Biochemist: This site on the ABM domain-containing protein mixes exposed nonpolar side chains with charged ones, across helices, strands and loops. How does a nanobody cover the greasy parts while accommodating the charges?

Target: MFGLFGTFVAVEGQREALTSKLLKVAELMEAVPACLLYVVSTSASQPDVVSVTEVWKDETAHGASLSMPGVRDLIRSTMPLVSSVPESTRFTPVGGKGLASLAGASNDAK

Starting nanobody: QVQLVESGGGLVQAGGSLRLSCAASGISLSDYYVGWYRQAPGKERELVAGISDDSKYIYYADSVKGRFTISRDNAKNTVYLQMNSLKPEDTAVYYCAARSLDDVYKQYWGQGTQVTVSS

Backbone model:
């Protein structure tokens, strides 16, 4: 499994627009079995921040998703809404509540 | 090796104009979102203007809208910022950054070019 936690700082007044576009990306991920988790979050203590928590079958599957035509144009449309360089942390999910369901939700049963 | 080089900065009187250039090597800017950022002394870096890889999405900060124009010349692998009607408050170091569509967290930065607007 491959995990990614990404943080975007929105241009002032654009956090809702950025969130909406990232939720549309999340909607497209519903059709991607290798995407095990795609959660968009906001922060009360950092009012311009939008975060995305992702878990993928592997890093190659994540990279391939960024080239999907619908995903690519949505990402392109978010770039004017982001005021600073996005940050990310890569991680390997190793265990915990909910993780077995994500591992079982991979398309191994197909 | 990826490199972004800004040029065209300098000293100019208020009301004047400058054209900044961001020339790239090691990548094709036609595949990147390019933003111009500025940082004045004691202030945080702010996004001033940006242009998407296909030029479909263009951004200007309210403080520069109508005075600054971002453009790209893919044949020269260069992005420009035309700065007109310059004000002392535009004084800053200007940086270009290229952000990937294929990895939204991958970016490259230039070294910056100083713009100083005197009254």
């Amino acid at each position: 499994m491959f995990g990614l936690f990404g943080t975007f700082v929105a241009v002032e007044g654009q956090r809702e627009a950025l969130t909406s576009k990232l939720l549309k990306v999340a909607e497209l991920m519903e059709a991607v079995p290798a995407c095990l988790l795609y959660v968009v979050s906001t922060s009360a203590s950092q009012p311009d921040v939008v975060s995305v928590t992702e878990v993928w079958k592997d890093e190659t599957a994540h990279g391939a998703s960024l080239s999907m035509p619908g995903v690519r144009d949505l990402i392109r449309s978010t770039m004017p809404l982001v005021s600073s360089v996005p940050e990310s942390t890569r991680f390997t999910p190793v265990g915990g509540k909910g993780l077995a369901s994500l591992a079982g939700a991979s398309n191994d049963a197909k | 090796q990826v490199q972004l080089v800004e040029s065209g900065g300098g000293l100019v009187q208020a009301g004047g104009s400058l054209r900044l250039s961001c020339a790239a090597s090691g990548i094709s800017l036609s595949d990147y979102y390019v933003g111009w950022y500025r940082q004045a002394p004691g202030k945080e870096r702010e996004l001033v203007a940006g242009i998407s890889d296909d030029s479909k999405y263009i951004y200007y900060a309210d403080s520069v809208k109508g005075r600054f124009t971002i453009s790209r010349d893919n044949a020269k692998n260069t992005v420009y910022l035309q700065m007109n009607s310059l004000k002392p408050e535009d004084t800053a170091v200007y940086y270009c950054a290229a952000r990937s569509l294929d990895d939204v967290y991958k970016q490259y930065w230039g070294q910056g070019t100083q713009v100083t607007v005197s009254s």

Structural biologist: We can compare mutations against the template, the best design so far. Every structure and binding effect here is computed, not measured. Numbering runs sequentially along each chain, with no antibody scheme.

Biochemist: Take lysine 106 to proline, in the binder's CDR3.

Structural biologist: Lys106 has no lasting target contact. Predicted binding is about the same. Proline makes none either, and although neighboring contacts shift, the position seems tolerant.

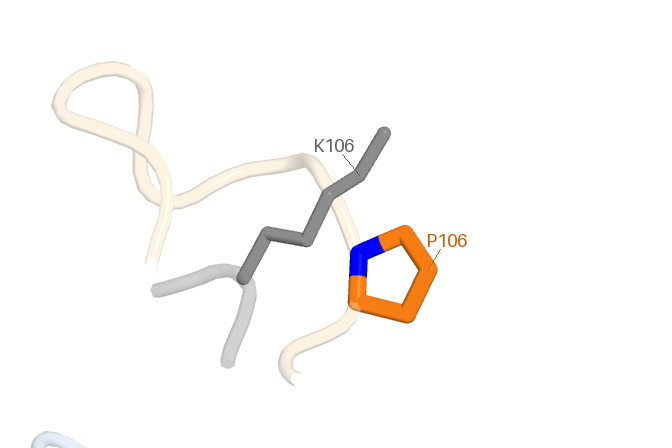
Lysine 106 to proline, with no target residue near enough to draw; close-ups show old side chains gray, new ones orange and target residues blue. In every panel, a dashed line is a polar contact in that particular model; a bond that most other predictions lack is treated as absent in the text.

Biochemist: And serine 52 to aspartate, in CDR2?

Structural biologist: Ser52 also lacks a steady partner. This candidate is predicted to bind worse. Its placement is uncertain, but another acid beside the binder's Asp53 and Asp54 may concentrate too much charge.

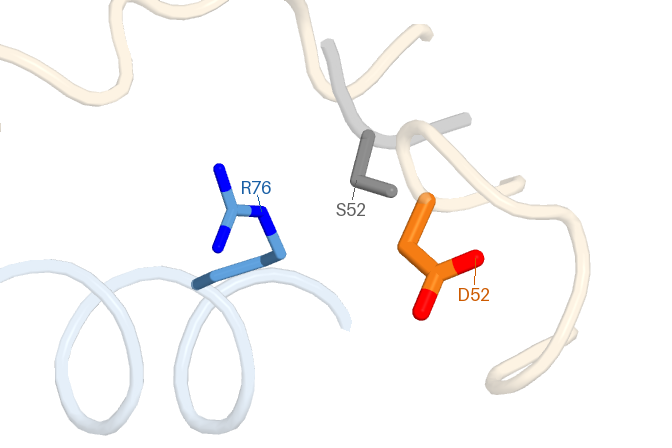
Serine 52 to aspartate, with target Arg76.

Biochemist: What about aspartate 54 to tryptophan?

Structural biologist: The binder's Asp54 rests against target Arg76 and forms a salt bridge with it. Predicted binding is weaker. No reliable pose emerges, though a bulky neutral ring cannot supply that charge pairing.

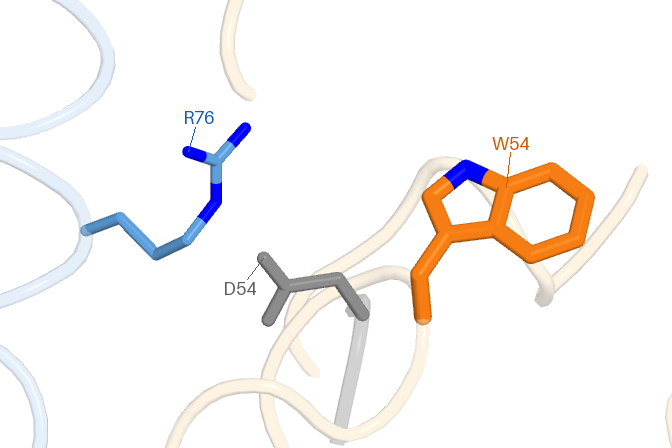
Aspartate 54 to tryptophan, with target Arg76.

Biochemist: Suppose we change tyrosine 59 to glutamate.

Structural biologist: This CDR2 tyrosine lies against target Val11 and Pro80. The candidate is about level by the score. Glutamate keeps only Pro80, while the binder's Arg99 gains target Met79 and Val82, so the ring looks dispensable.

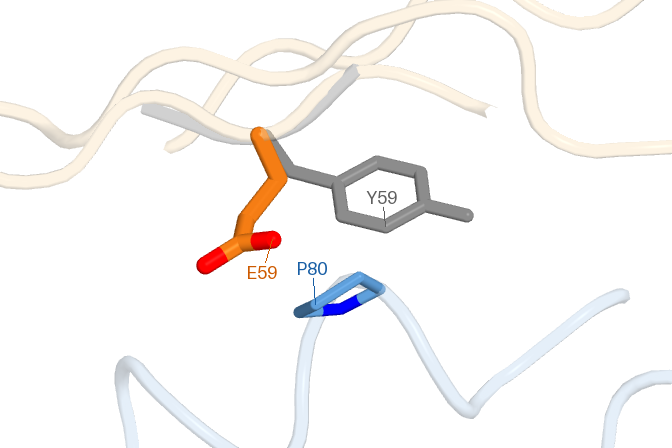
Tyrosine 59 to glutamate, with target Pro80 and the old binder overlaid on the new pose.

Biochemist: How about aspartate 53 to glutamate?

Structural biologist: Asp53, in CDR2, also contacts and pairs with target Arg76. The candidate is inferior by the score. There is no trustworthy pose to inspect, but since the charge is unchanged, side-chain length probably matters.

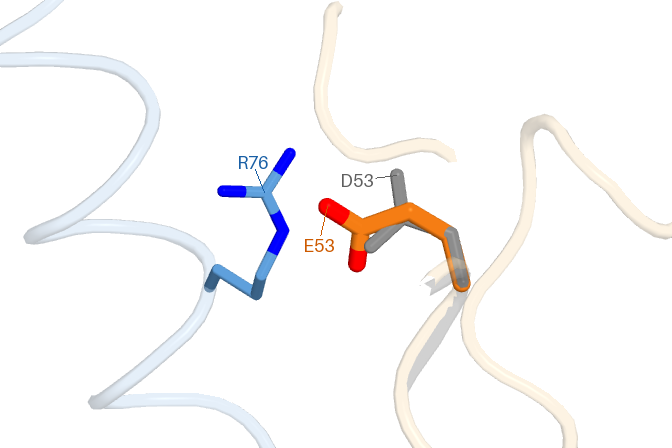
Aspartate 53 to glutamate, overlaid on the earlier pose, with target Arg76.

Biochemist: In CDR3, what does leucine 101 to asparagine do?

Structural biologist: Leu101 nestles against Arg72, Arg76 and Met79 on a target helix. Predicted binding weakens. Asparagine only grazes the arginines and loses Met79. A polar amide likely suits methionine and the arginines' hydrocarbon stems less well than leucine does.

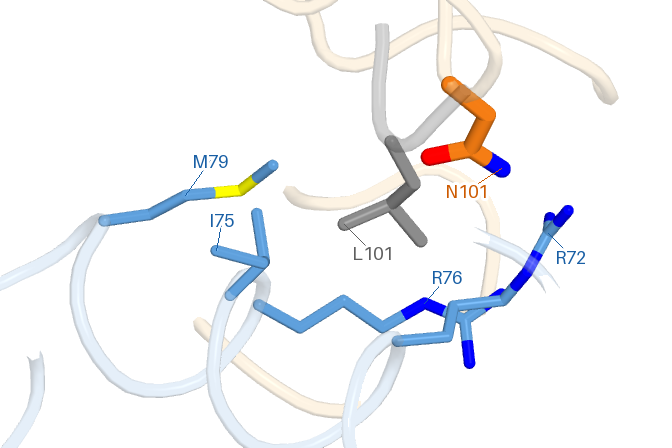
Leucine 101 to asparagine, with target Arg72, Ile75, Arg76 and Met79.

Biochemist: And next door, aspartate 102 to glutamate?

Structural biologist: Asp102 makes a salt bridge to target Arg72. Predicted binding hardly changes. Glutamate keeps the bridge, so either length apparently fits.

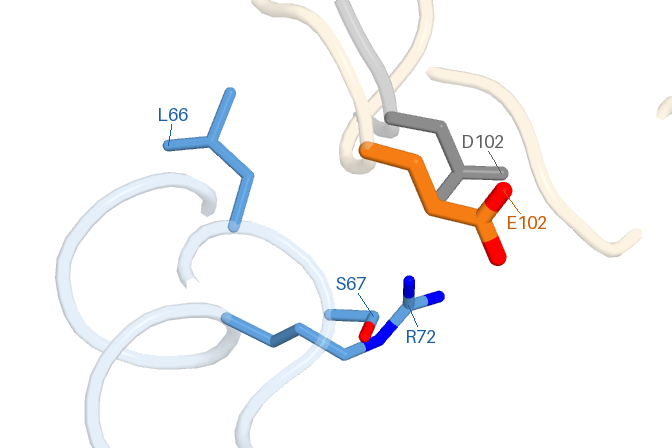
Aspartate 102 to glutamate, with target Leu66, Ser67 and Arg72.

Biochemist: What happens with tyrosine 33 to lysine, in CDR1?

Structural biologist: Tyr33 leans on target Met79. This candidate is predicted to bind far worse. Its pose is unresolved, but lysine plausibly removes useful ring packing and puts a charge against nonpolar surface.

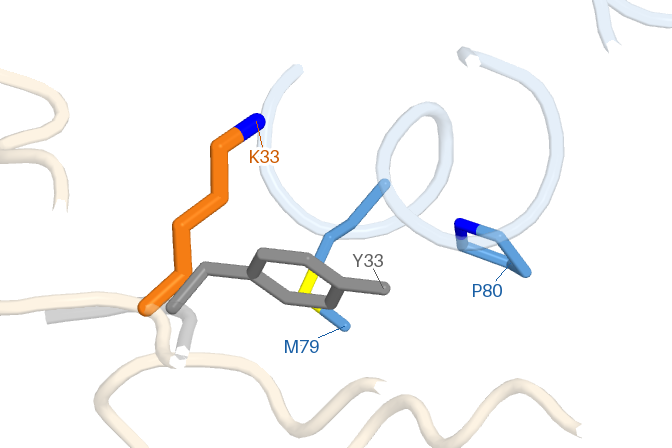
Tyrosine 33 to lysine, with target Met79 and Pro80.

Biochemist: Consider aspartate 102 to serine.

Structural biologist: The template still has Asp102 paired with target Arg72. Predicted binding is stronger, and this candidate becomes the template. Serine just brushes target Leu66 and Arg72. Elsewhere, the binder's Tyr37 gains a hydrogen bond to the target's Ser83 backbone and Arg99 reaches target Val82, although some other packing disappears. Perhaps a small, neutral residue lets CDR3 settle more favorably than either acid does.

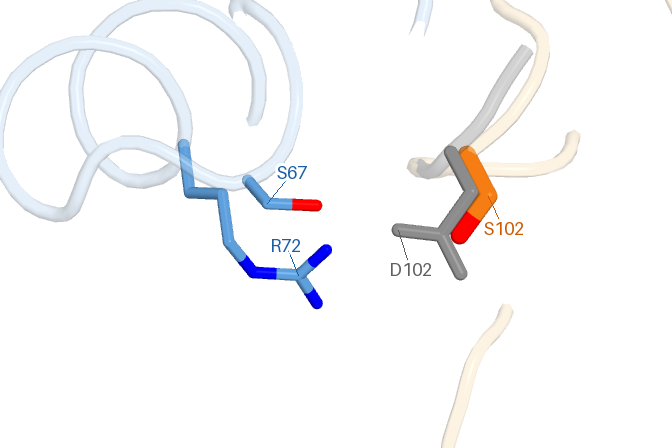
Aspartate 102 to serine, with target Ser67 and Arg72.

Biochemist: What of lysine 56 to glutamate, in CDR2?

Structural biologist: In this template, Lys56 forms a salt bridge with target Asp73. By the score, the candidate is inferior. Glutamate finds no stable partner, probably because the charge reversal turns attraction into repulsion.

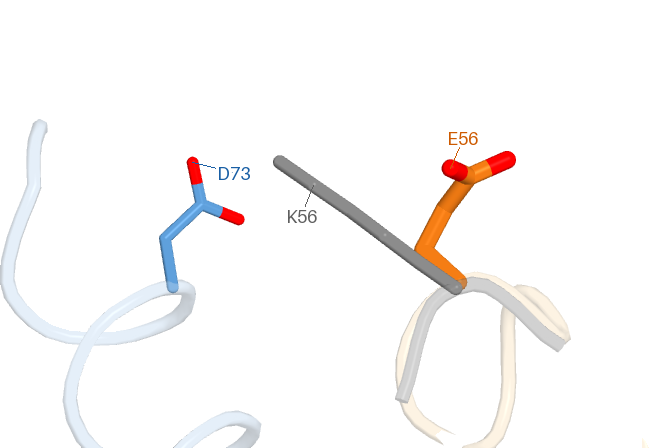
Lysine 56 to glutamate, with target Asp73.

Biochemist: And its neighbor, tyrosine 57 to leucine?

Structural biologist: Tyr57 hydrogen-bonds to target Asp73 and covers Arg76, Ser77 and Pro80. The candidate is predicted to bind about equally well. Leucine retains only Arg76, and the binder's Lys56 loses its bridge. The contacts don't explain why this costs so little.

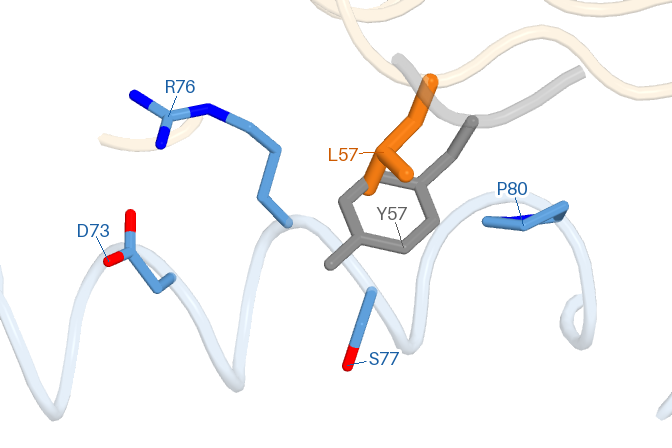
Tyrosine 57 to leucine, with target Asp73, Arg76, Ser77 and Pro80.

Biochemist: Back in CDR3, what about arginine 99 to tryptophan?

Structural biologist: Arg99 lies across the target's nonpolar Met79, Val82 and Val85. Predicted binding is weaker. Tryptophan trades Val85 for Pro86, and the binder's Tyr37 and Tyr105 lose hydrogen bonds. The large, rigid ring may displace its neighbors.

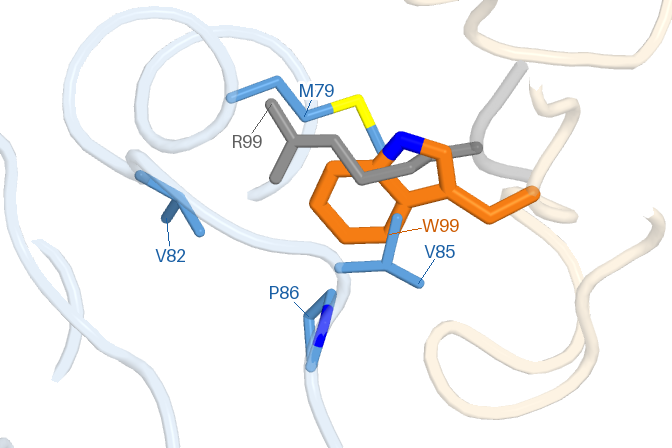
Arginine 99 to tryptophan, with target Met79, Val82, Val85 and Pro86.

Biochemist: How does tyrosine 105 to isoleucine fare?

Structural biologist: This CDR3 tyrosine sits on the target's strands at Leu4, Gly6, Phe8 and Ser88, and hydrogen-bonds to target Glu54. The candidate is predicted to bind worse. Isoleucine touches only Leu4 and Arg90, presumably lacking the reach and flat face to cover that surface, and it has no hydroxyl to offer.

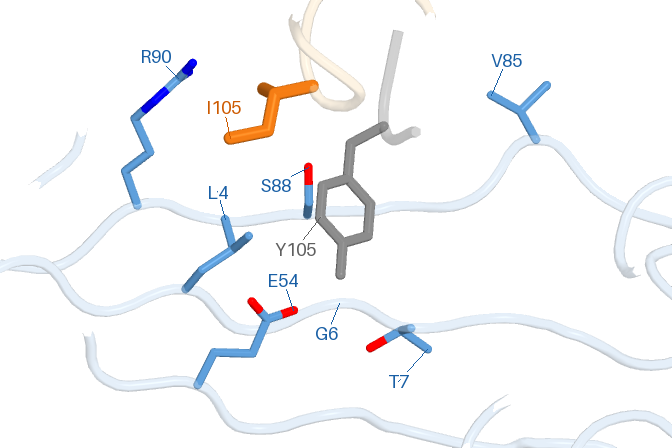
Tyrosine 105 to isoleucine, with target Leu4, Gly6, Thr7, Glu54, Val85, Ser88 and Arg90.

Biochemist: And arginine 99 to isoleucine?

Structural biologist: The starting point is again Arg99 on target Met79, Val82 and Val85. Predicted binding is far stronger, making this the template. Isoleucine keeps Met79 and Val85. The binder's Val104 gains target Phe8 and Pro86, and its Asp31 pairs with target Arg72, although the Tyr37 hydrogen bond and Lys56 bridge go. A compact hydrocarbon probably fits this greasy patch without the cost of burying a charge.

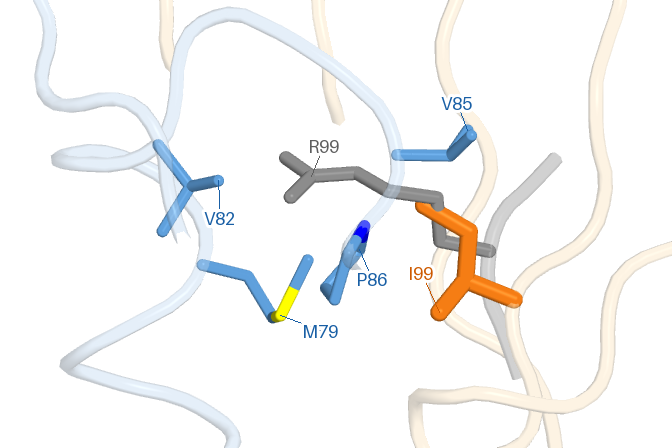
Arginine 99 to isoleucine, with target Met79, Val82, Val85 and Pro86.

Biochemist: From there, what about isoleucine 99 to phenylalanine?

Structural biologist: Ile99 contacts target Met79 and Val85. The candidate is far inferior by the score. Phenylalanine holds only Val85, while the binder loses the Asp31 bridge and packing from Leu47 and Tyr59. Shape seems to matter as well as hydrophobicity.

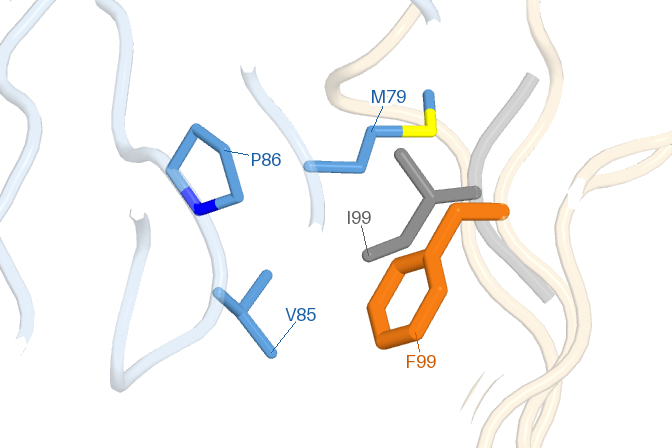
Isoleucine 99 to phenylalanine, with target Met79, Val85 and Pro86.

Biochemist: And isoleucine 99 to tyrosine?

Structural biologist: This replaces the same isoleucine against target Met79 and Val85. Predicted binding is much weaker. Tyrosine keeps both and adds Pro86, but the binder loses the Asp31 bridge and Val104's packing on target Phe8 and Pro86. Aromatic bulk here likely disturbs the surrounding fit.

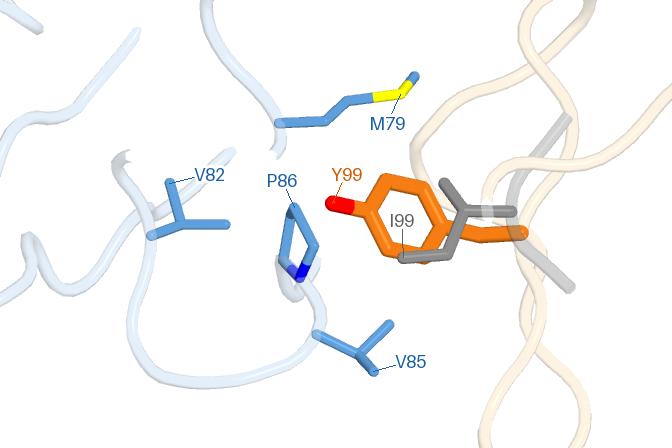
Isoleucine 99 to tyrosine, with target Met79, Val82, Val85 and Pro86.

Biochemist: What does serine 52 to alanine do?

Structural biologist: In the current template, Ser52 touches target Arg76. The two designs are roughly tied by the score. Alanine makes no persistent contact, and the binder's Tyr57 loses its hydrogen bond to target Asp73. The serine hydroxyl appears to add little, and the template stays.

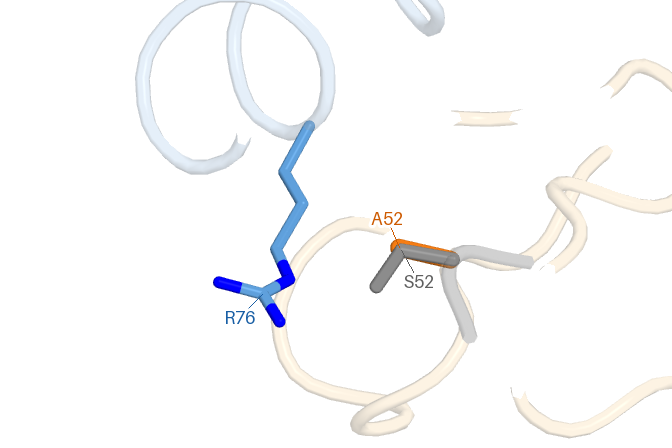
Serine 52 to alanine, with target Arg76.

Biochemist: Which design comes out best overall?

Structural biologist: The one carrying aspartate 102 to serine and arginine 99 to isoleucine. It is predicted to bind far better than the start, with a confidently modelled interface.

Final nanobody: QVQLVESGGGLVQAGGSLRLSCAASGISLSDYYVGWYRQAPGKERELVAGISDDSKYIYYADSVKGRFTISRDNAKNTVYLQMNSLKPEDTAVYYCAAISLSDVYKQYWGQGTQVTVSS

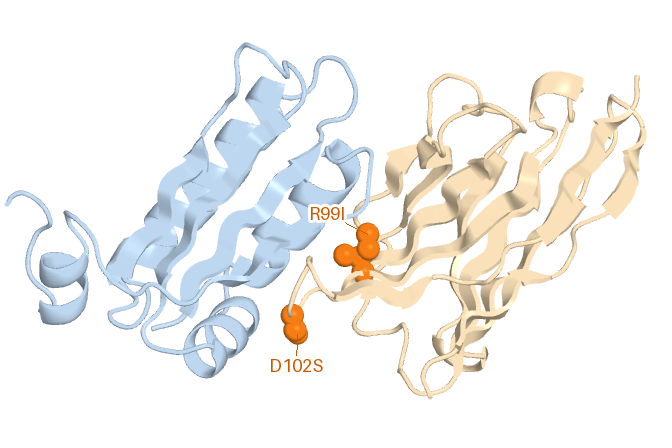
The final complex, with the target pale blue, the binder pale orange and the mutated side chains as orange spheres.

Biochemist: So what does this target want from a binder?

Structural biologist: The predictions favor nonpolar packing of the right shape, bordered by well-placed charges. Binder position 99 does best with compact, branched isoleucine against target Met79 and Val85. Tyr33 should cover Met79, Leu101 the target's Arg72 and Arg76, and Tyr105 the strand surface around Phe8. The short acids at binder positions 53 and 54 suit target Arg76, while position 102 prefers small, neutral serine even at the expense of a salt bridge. Binder positions 57, 59 and 106 tolerate the substitutions tried. The predictions argue against aromatic rings or arginine at 99, acids at 52 or 56, a longer acid at 53, tryptophan at 54, lysine at 33, a polar amide at 101 and losing the tyrosine at 105.